Client: Which surface of the target does this antibody cover?

Consultant: The target is a bacterial DUF5615 domain-containing protein, and the modelled site spans two strands, an adjoining loop and parts of the flanking helices. Every structure and effect here is computed rather than measured, from comparisons of predicted interfaces.

Client: Here is the target: MKIVIDESVSYGLAEILRKAGYVVISIADTSSAGKHDEEIFQTVTENNAILITRDYHFTNPLRFPPDKTGGIIYIRHGNLTSAEEIDLVQKFLSLHSYSGFSRRLVTLYKGRVKIR

And the starting Fv, numbered sequentially along each chain: VH: QVQLVESGGGVVRPGRSLRLSCAASGFTFSKYAMNWVRQAPGKGLEWVAYINKDGDEKYYRDSVKGRFTISRDDSKNTLYLQMNSLRTEDTAVYYCAKGLSFRVYGDYTHYALDVWGLGTTVTVSS VL: DIVMTQSPLSLSVTPGEPASISCRSSQSLEVTPGLAAIDWYLQKPGHSPQLLIYLLDFRASGVPDRFSGSGSGTEYTLKISRVEAEDVGVYYCMQLYEFPYTFGQGTKLEIK

In silico complex, binder last:
Amino acid sequence: MKIVIDESVSYGLAEILRKAGYVVISIADTSSAGKHDEEIFQTVTENNAILITRDYHFTNPLRFPPDKTGGIIYIRHGNLTSAEEIDLVQKFLSLHSYSGFSRRLVTLYKGRVKIR
Amino acid sequence: QVQLVESGGGVVRPGRSLRLSCAASGFTFSKYAMNWVRQAPGKGLEWVAYINKDGDEKYYRDSVKGRFTISRDDSKNTLYLQMNSLRTEDTAVYYCAKGLSFRVYGDYTHYALDVWGLGTTVTVSS
Amino acid sequence: DIVMTQSPLSLSVTPGEPASISCRSSQSLEVTPGLAAIDWYLQKPGHSPQLLIYLLDFRASGVPDRFSGSGSGTEYTLKISRVEAEDVGVYYCMQLYEFPYTFGQGTKLEIK
């Protein structure tokens, strides 16, 4: 199963996800916001990948429809450390099957999960 | 629309020089690594040169080192290949190609050639 | 330099049937488990090359899901599950593990 992370997410998360059996990449090019976000989304949709991001732009379903993806996991920033970010994602993935969040927007924030 | 258009090809004798240009449009040129790839008539693809987005890291295939220079002018959205001391074996269609970067585990970055130009023909003959 | 060896160098396929193209590298292209520094390109007759597959098995924009990449170590395969007339052309593997980047010799795919 493929995961795309953007540069807003801790690279330590990539190693943890690889140990869990995911194939993980990030798009390395830095950008102006609109063009970079669209390139990330295109990579995600073409490969039916899961997107994990802290960038709230990906929560806009008109620009970035989740039903074109393996799921969008949005980490709502609340001054999370890298360790806290990794813990949120690991707990979510351990408690939820792929079929439960595929093609949907997941919002992760302190002690809460919302799946739309 | 993302587009790359090469120019500057032609017919020249061995030992002469040509400069190829690749005009870029439809994307922010300065954000991407760029490559030259060539194809001799009836033959396969052969990578020639690479330049990173900042222009300070360049690589060449051995057969062109010291003769060819890749460069970029981001203010003109243009990639260049200066080809000196041309040889008959340099006869080919020359393509420019845009590198799309993917950061993978550790320090590895992958530069897939996601958009290619139309090509410009270089013929070196006596 | 990493040598990329393709086989077969040509193949002729009945429409609707699968096709398989192999590429062997002179050293491992693995960058991490599940990812390798290998791409696949198609050059249709009279056209520039186009990216099909990158990083082992990622499909490029607009590439149909009948195209898939696989492999590990030094052995890599491009598969087309059901060949269509538009798939005619020359297929190249390319290693991007280290400079200089190198291509395989190409595999010409034709329709019977």

What about light-chain isoleucine in place of Phe58, with leucine in place of Ser61?

Consultant: Both sit in CDR-L2, with unknown contacts because the starting design cannot be placed reliably on the target. Predicted affinity is lower. The candidate's placement is also uncertain, and neither mutation can be blamed alone.

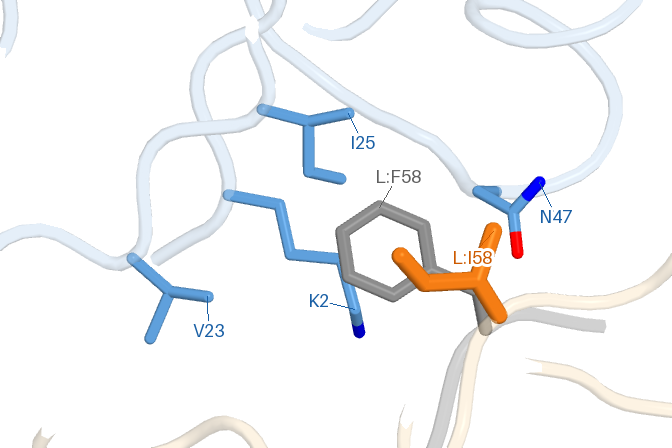
Light-chain isoleucine (new, orange) in place of Phe58 (old, gray), with target Lys2, Val23, Ile25 and Asn47 (blue). Here and below, any dashes link polar atoms that lie close in one sampled model; the description keeps to bonds found in a majority of the models.

Client: And threonine in place of light-chain Phe58, alone?

Consultant: Again, the ring's starting contacts are unknown. Predicted binding is reduced. No dependable pose explains it, though a small polar side chain may offer too little packing surface.

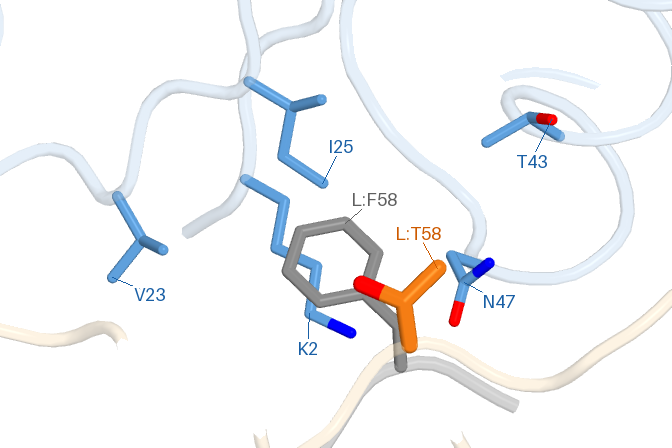
Threonine in place of light-chain Phe58, with target Lys2, Val23, Ile25, Thr43 and Asn47.

Client: Lysine in place of light-chain Arg59?

Consultant: This CDR-L2 arginine has no assignable contacts either. The modelled interaction gets stronger, and this becomes the working design. Lys59 hydrogen-bonds to the backbone of target Glu46, and its own backbone bonds to target Asn47. Lysine keeps the positive charge, and its smaller tip may fit this helix better.

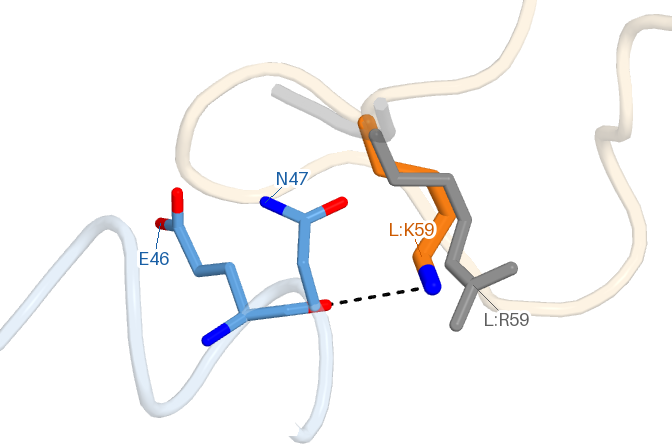
Lysine in place of light-chain Arg59, with target Glu46 and Asn47.

Client: Histidine in place of heavy-chain Arg103, plus serine in place of light-chain Phe58?

Consultant: Arg103, in CDR-H3, pairs backbone to backbone with target Ser26, while Phe58 rests against target Lys2, Val23, Ile25 and Asn47. Predicted affinity is far lower, and the pose becomes uncertain. Losing the ring's packing is a plausible cause, but histidine may contribute.

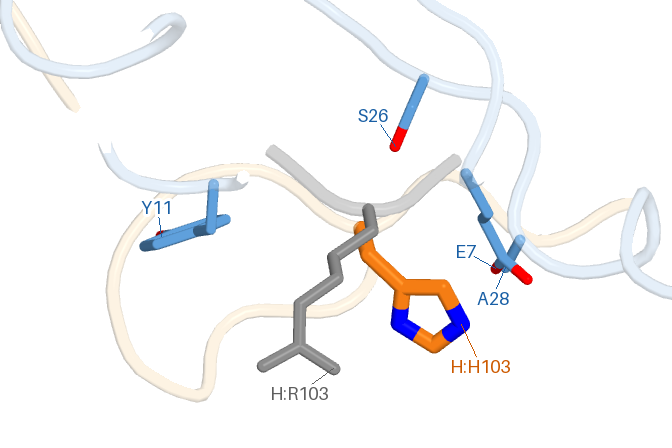
Histidine in place of heavy-chain Arg103, overlaid on the earlier pose, with target Glu7, Tyr11, Ser26 and Ala28.

Client: What does serine in place of light-chain Leu96 do?

Consultant: That CDR-L3 leucine makes no consistent target contact. The mutation is predicted to be deleterious, leaving no reliable pose. Contacts don't explain this; perhaps leucine supports the neighboring loops.

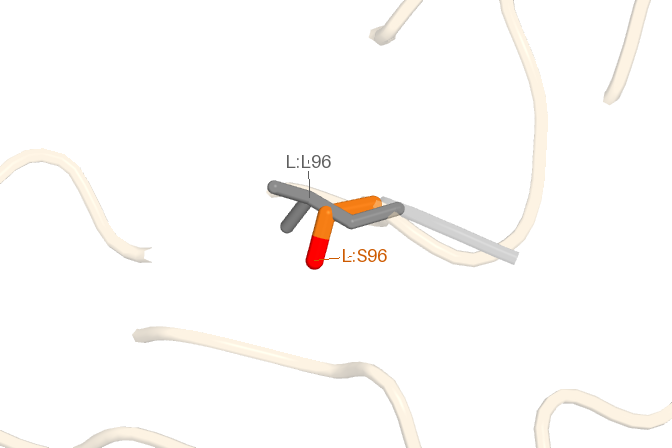
Serine in place of light-chain Leu96, with no target residue close enough to show.

Client: Leucine in place of heavy-chain Ser101, with valine in place of light-chain Gly34?

Consultant: Ser101, in CDR-H3, shares a backbone hydrogen bond with target Ala28, and Gly34, in CDR-L1, grazes target Val23. The modelled interaction gets much weaker, with no trustworthy placement. Added bulk could crowd either site.

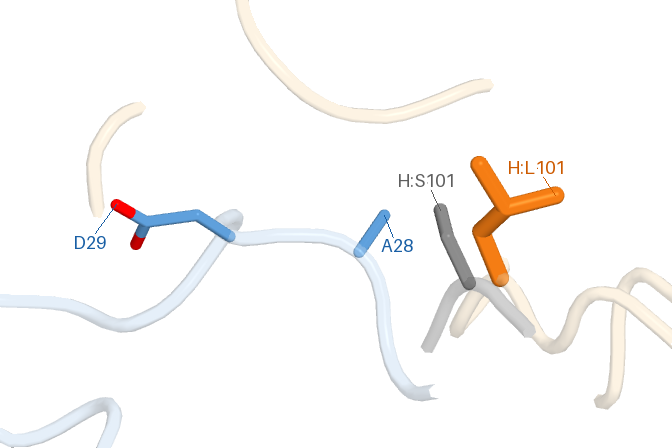
Leucine in place of heavy-chain Ser101, with target Ala28 and Asp29.

Client: Glutamine in place of light-chain Glu30?

Consultant: This CDR-L1 glutamate has no lasting contact with the target. Predicted binding is essentially unchanged, so Glu30 stays. Glutamine finds no steady partner either, suggesting the charge matters little here.

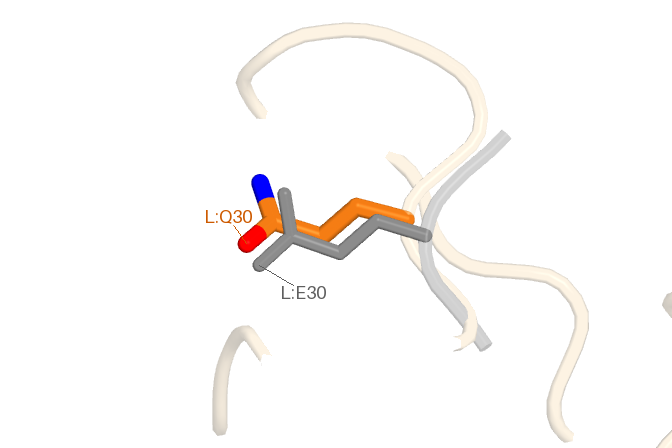
Glutamine in place of light-chain Glu30, with no target residue near enough to draw.

Client: How about isoleucine in place of light-chain Leu35?

Consultant: Leu35, in CDR-L1, lies against target Val23. The mutation is predicted to be neutral and is not kept. Isoleucine, similar in size, preserves that contact. Heavy-chain Lys31 now meets target Ser31 and light-chain Ser61 meets target Gln42, without evident benefit.

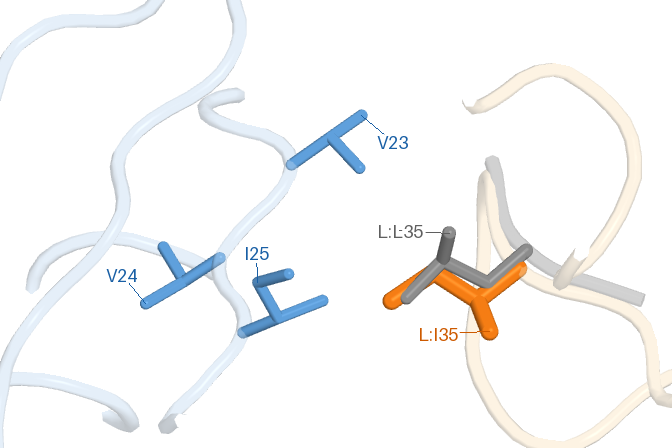
Isoleucine in place of light-chain Leu35, with target Val23, Val24 and Ile25.

Client: Serine in place of light-chain Gly34?

Consultant: The glycine only brushes target Val23. Predicted affinity is lower, and new contacts cannot be assigned. The loop may need glycine's flexibility or lack room for a side chain, which also fits the valine candidate.

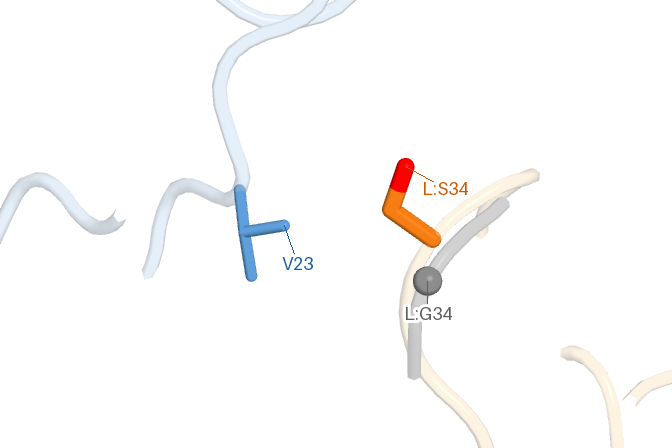
Serine in place of light-chain Gly34, with target Val23.

Client: In the light chain, glutamate in place of Tyr54 and tyrosine in place of Phe58?

Consultant: Framework Tyr54 lightly contacts target Thr43 and Asn47, beside Phe58's patch of target Lys2, Val23, Ile25 and Asn47. Predicted binding is greatly reduced, with no settled pose. Burying a new charge or hydroxyl could be costly, but their effects cannot be separated.

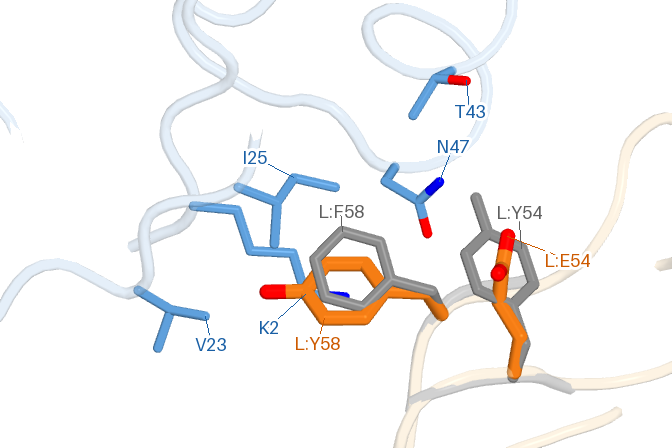
Light-chain glutamate in place of Tyr54 and tyrosine in place of Phe58, overlaid on the earlier pose, with target Lys2, Ile25, Thr43 and Asn47.

Client: Alanine in place of light-chain Leu35?

Consultant: The leucine's partner is still target Val23. Predicted affinity is higher, and the working design takes the alanine. It retains that contact, while heavy-chain Lys53 gains a salt bridge to target Asp29 and heavy-chain Tyr105 reaches target Ile5 and Tyr11. Heavy-chain Phe102 leaves target Ile25, and heavy-chain Val104 loses its backbone bond to target Arg18. Since isoleucine is neutral, smaller size probably lets the loops settle differently.

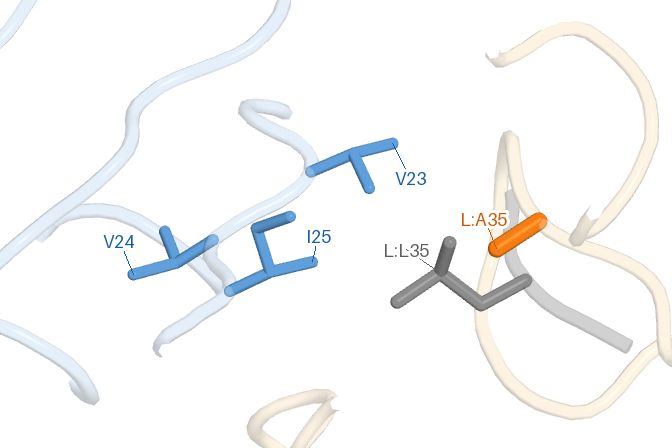
Alanine in place of light-chain Leu35, with target Val23, Val24 and Ile25.

Client: Tryptophan in place of light-chain Asp57?

Consultant: Asp57, in CDR-L2, holds target Lys2 through a salt bridge and a backbone hydrogen bond. The modelled interaction gets weaker. Tryptophan keeps the backbone bond and leans on target Met1 and Lys2, but the salt bridge goes, as does heavy-chain Ser101's bond to target Asp29. Packing apparently cannot replace the charge pair.

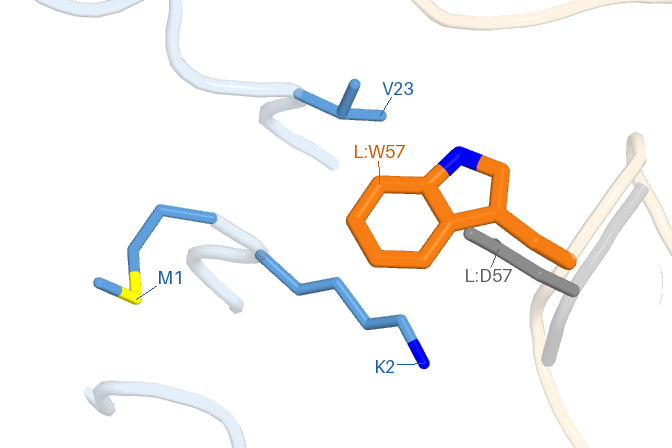
Tryptophan in place of light-chain Asp57, with target Met1, Lys2 and Val23.

Client: Arginine in place of light-chain Tyr54?

Consultant: The tyrosine skims target Thr43 and Asn47. This is predicted to be deleterious. Arginine grazes only Thr43. Heavy-chain Phe102 gains packing against target Ile25 and Thr43, but heavy-chain Ser101 loses its backbone pairing with target Ala28, so arginine may displace CDR-H3.

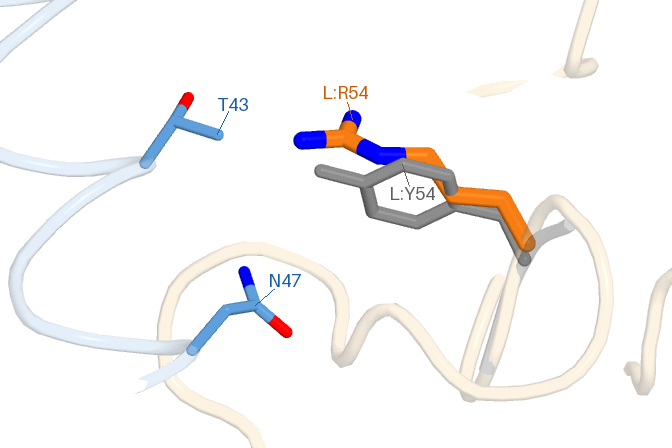
Arginine in place of light-chain Tyr54, with target Thr43 and Asn47.

Client: Isoleucine in place of heavy-chain Phe102, with tryptophan in place of light-chain Phe58?

Consultant: Phe102 touches target Ile27, and Phe58 covers target Lys2, Val23, Ile25 and Asn47. Predicted binding is greatly improved, and both enter the working design. Ile102 sits against target Ile25, while Trp58 trades target Val23 for Val4 and Thr43. Heavy-chain Lys53 and Ser101 lose their bonds to target Asp29. Better filling between the strands and helix may outweigh those losses, though neither mutation can be credited alone.

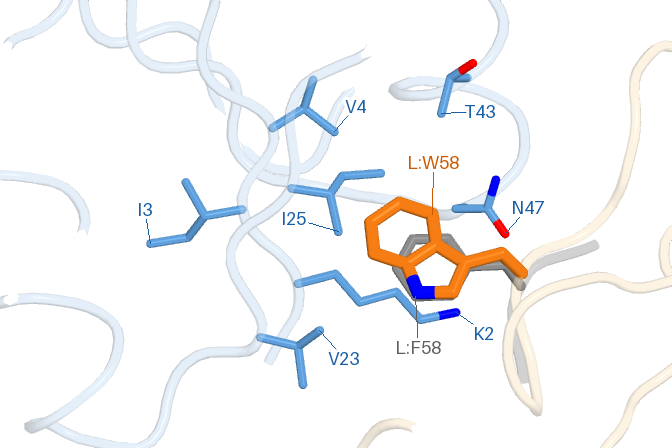
Tryptophan in place of light-chain Phe58, with target Lys2, Val4, Ile25, Thr43 and Asn47.

Client: Alanine in place of heavy-chain Tyr32?

Consultant: This CDR-H1 tyrosine presses against target Thr30 and hydrogen-bonds to it. The mutation is predicted to be beneficial and is kept. Alanine scarcely reaches Thr30, but heavy-chain Thr28 now bonds to the backbones of target Thr30 and Ser31, and heavy-chain Gly26's backbone bonds to target Ser32. Removing the ring probably lets the two loops approach.

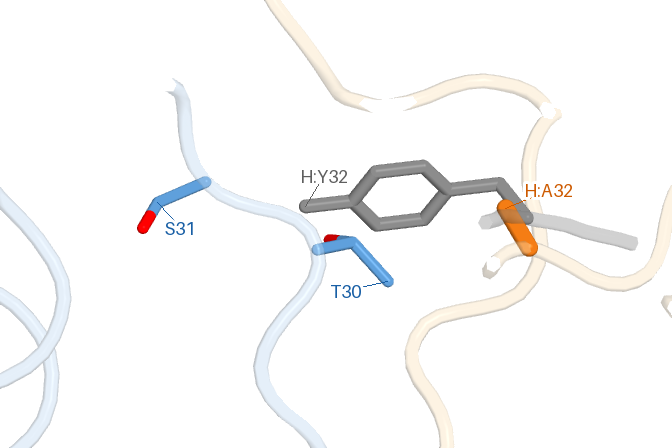
Alanine in place of heavy-chain Tyr32, with target Thr30 and Ser31.

Client: Which design ranks highest overall?

Consultant: That one, carrying heavy-chain Ala32 and Ile102 with light-chain Ala35, Trp58 and Lys59. Its predicted affinity is far higher than the starting design's, and its interface is confidently modelled: VH: QVQLVESGGGVVRPGRSLRLSCAASGFTFSKAAMNWVRQAPGKGLEWVAYINKDGDEKYYRDSVKGRFTISRDDSKNTLYLQMNSLRTEDTAVYYCAKGLSIRVYGDYTHYALDVWGLGTTVTVSS VL: DIVMTQSPLSLSVTPGEPASISCRSSQSLEVTPGAAAIDWYLQKPGHSPQLLIYLLDWKASGVPDRFSGSGSGTEYTLKISRVEAEDVGVYYCMQLYEFPYTFGQGTKLEIK

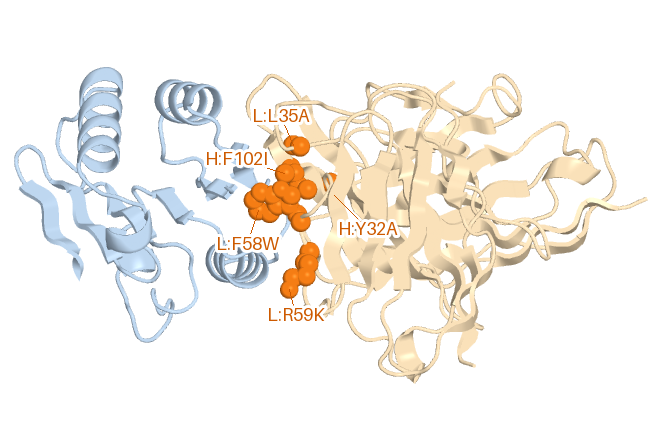
The final complex, target pale blue and binder pale orange, with side chains that differ from the start as orange spheres.

Client: So what does this target want from a binder?

Consultant: The predictions favor backbone pairing along the target's strand and adjoining loop: heavy-chain Tyr105, Arg103, Ser101 and Thr28 with target Val24, Ser26, Ala28 and Thr30, respectively. Hydrophobic packing accompanies it, with Tyr105 against target Ile5, Tyr11 and Ala14, and aliphatic heavy-chain Ile102 joining the large aromatic light-chain Trp58 around target Ile25. In the light chain, they favor an acid at 57 for target Lys2 and lysine at 59 for the backbone of target Glu46. Small side chains suit heavy-chain 32 and light-chain 35.

They disfavor, all in the light chain, threonine at 58, tryptophan at 57, arginine at 54, serine at 96 and adding a side chain to Gly34.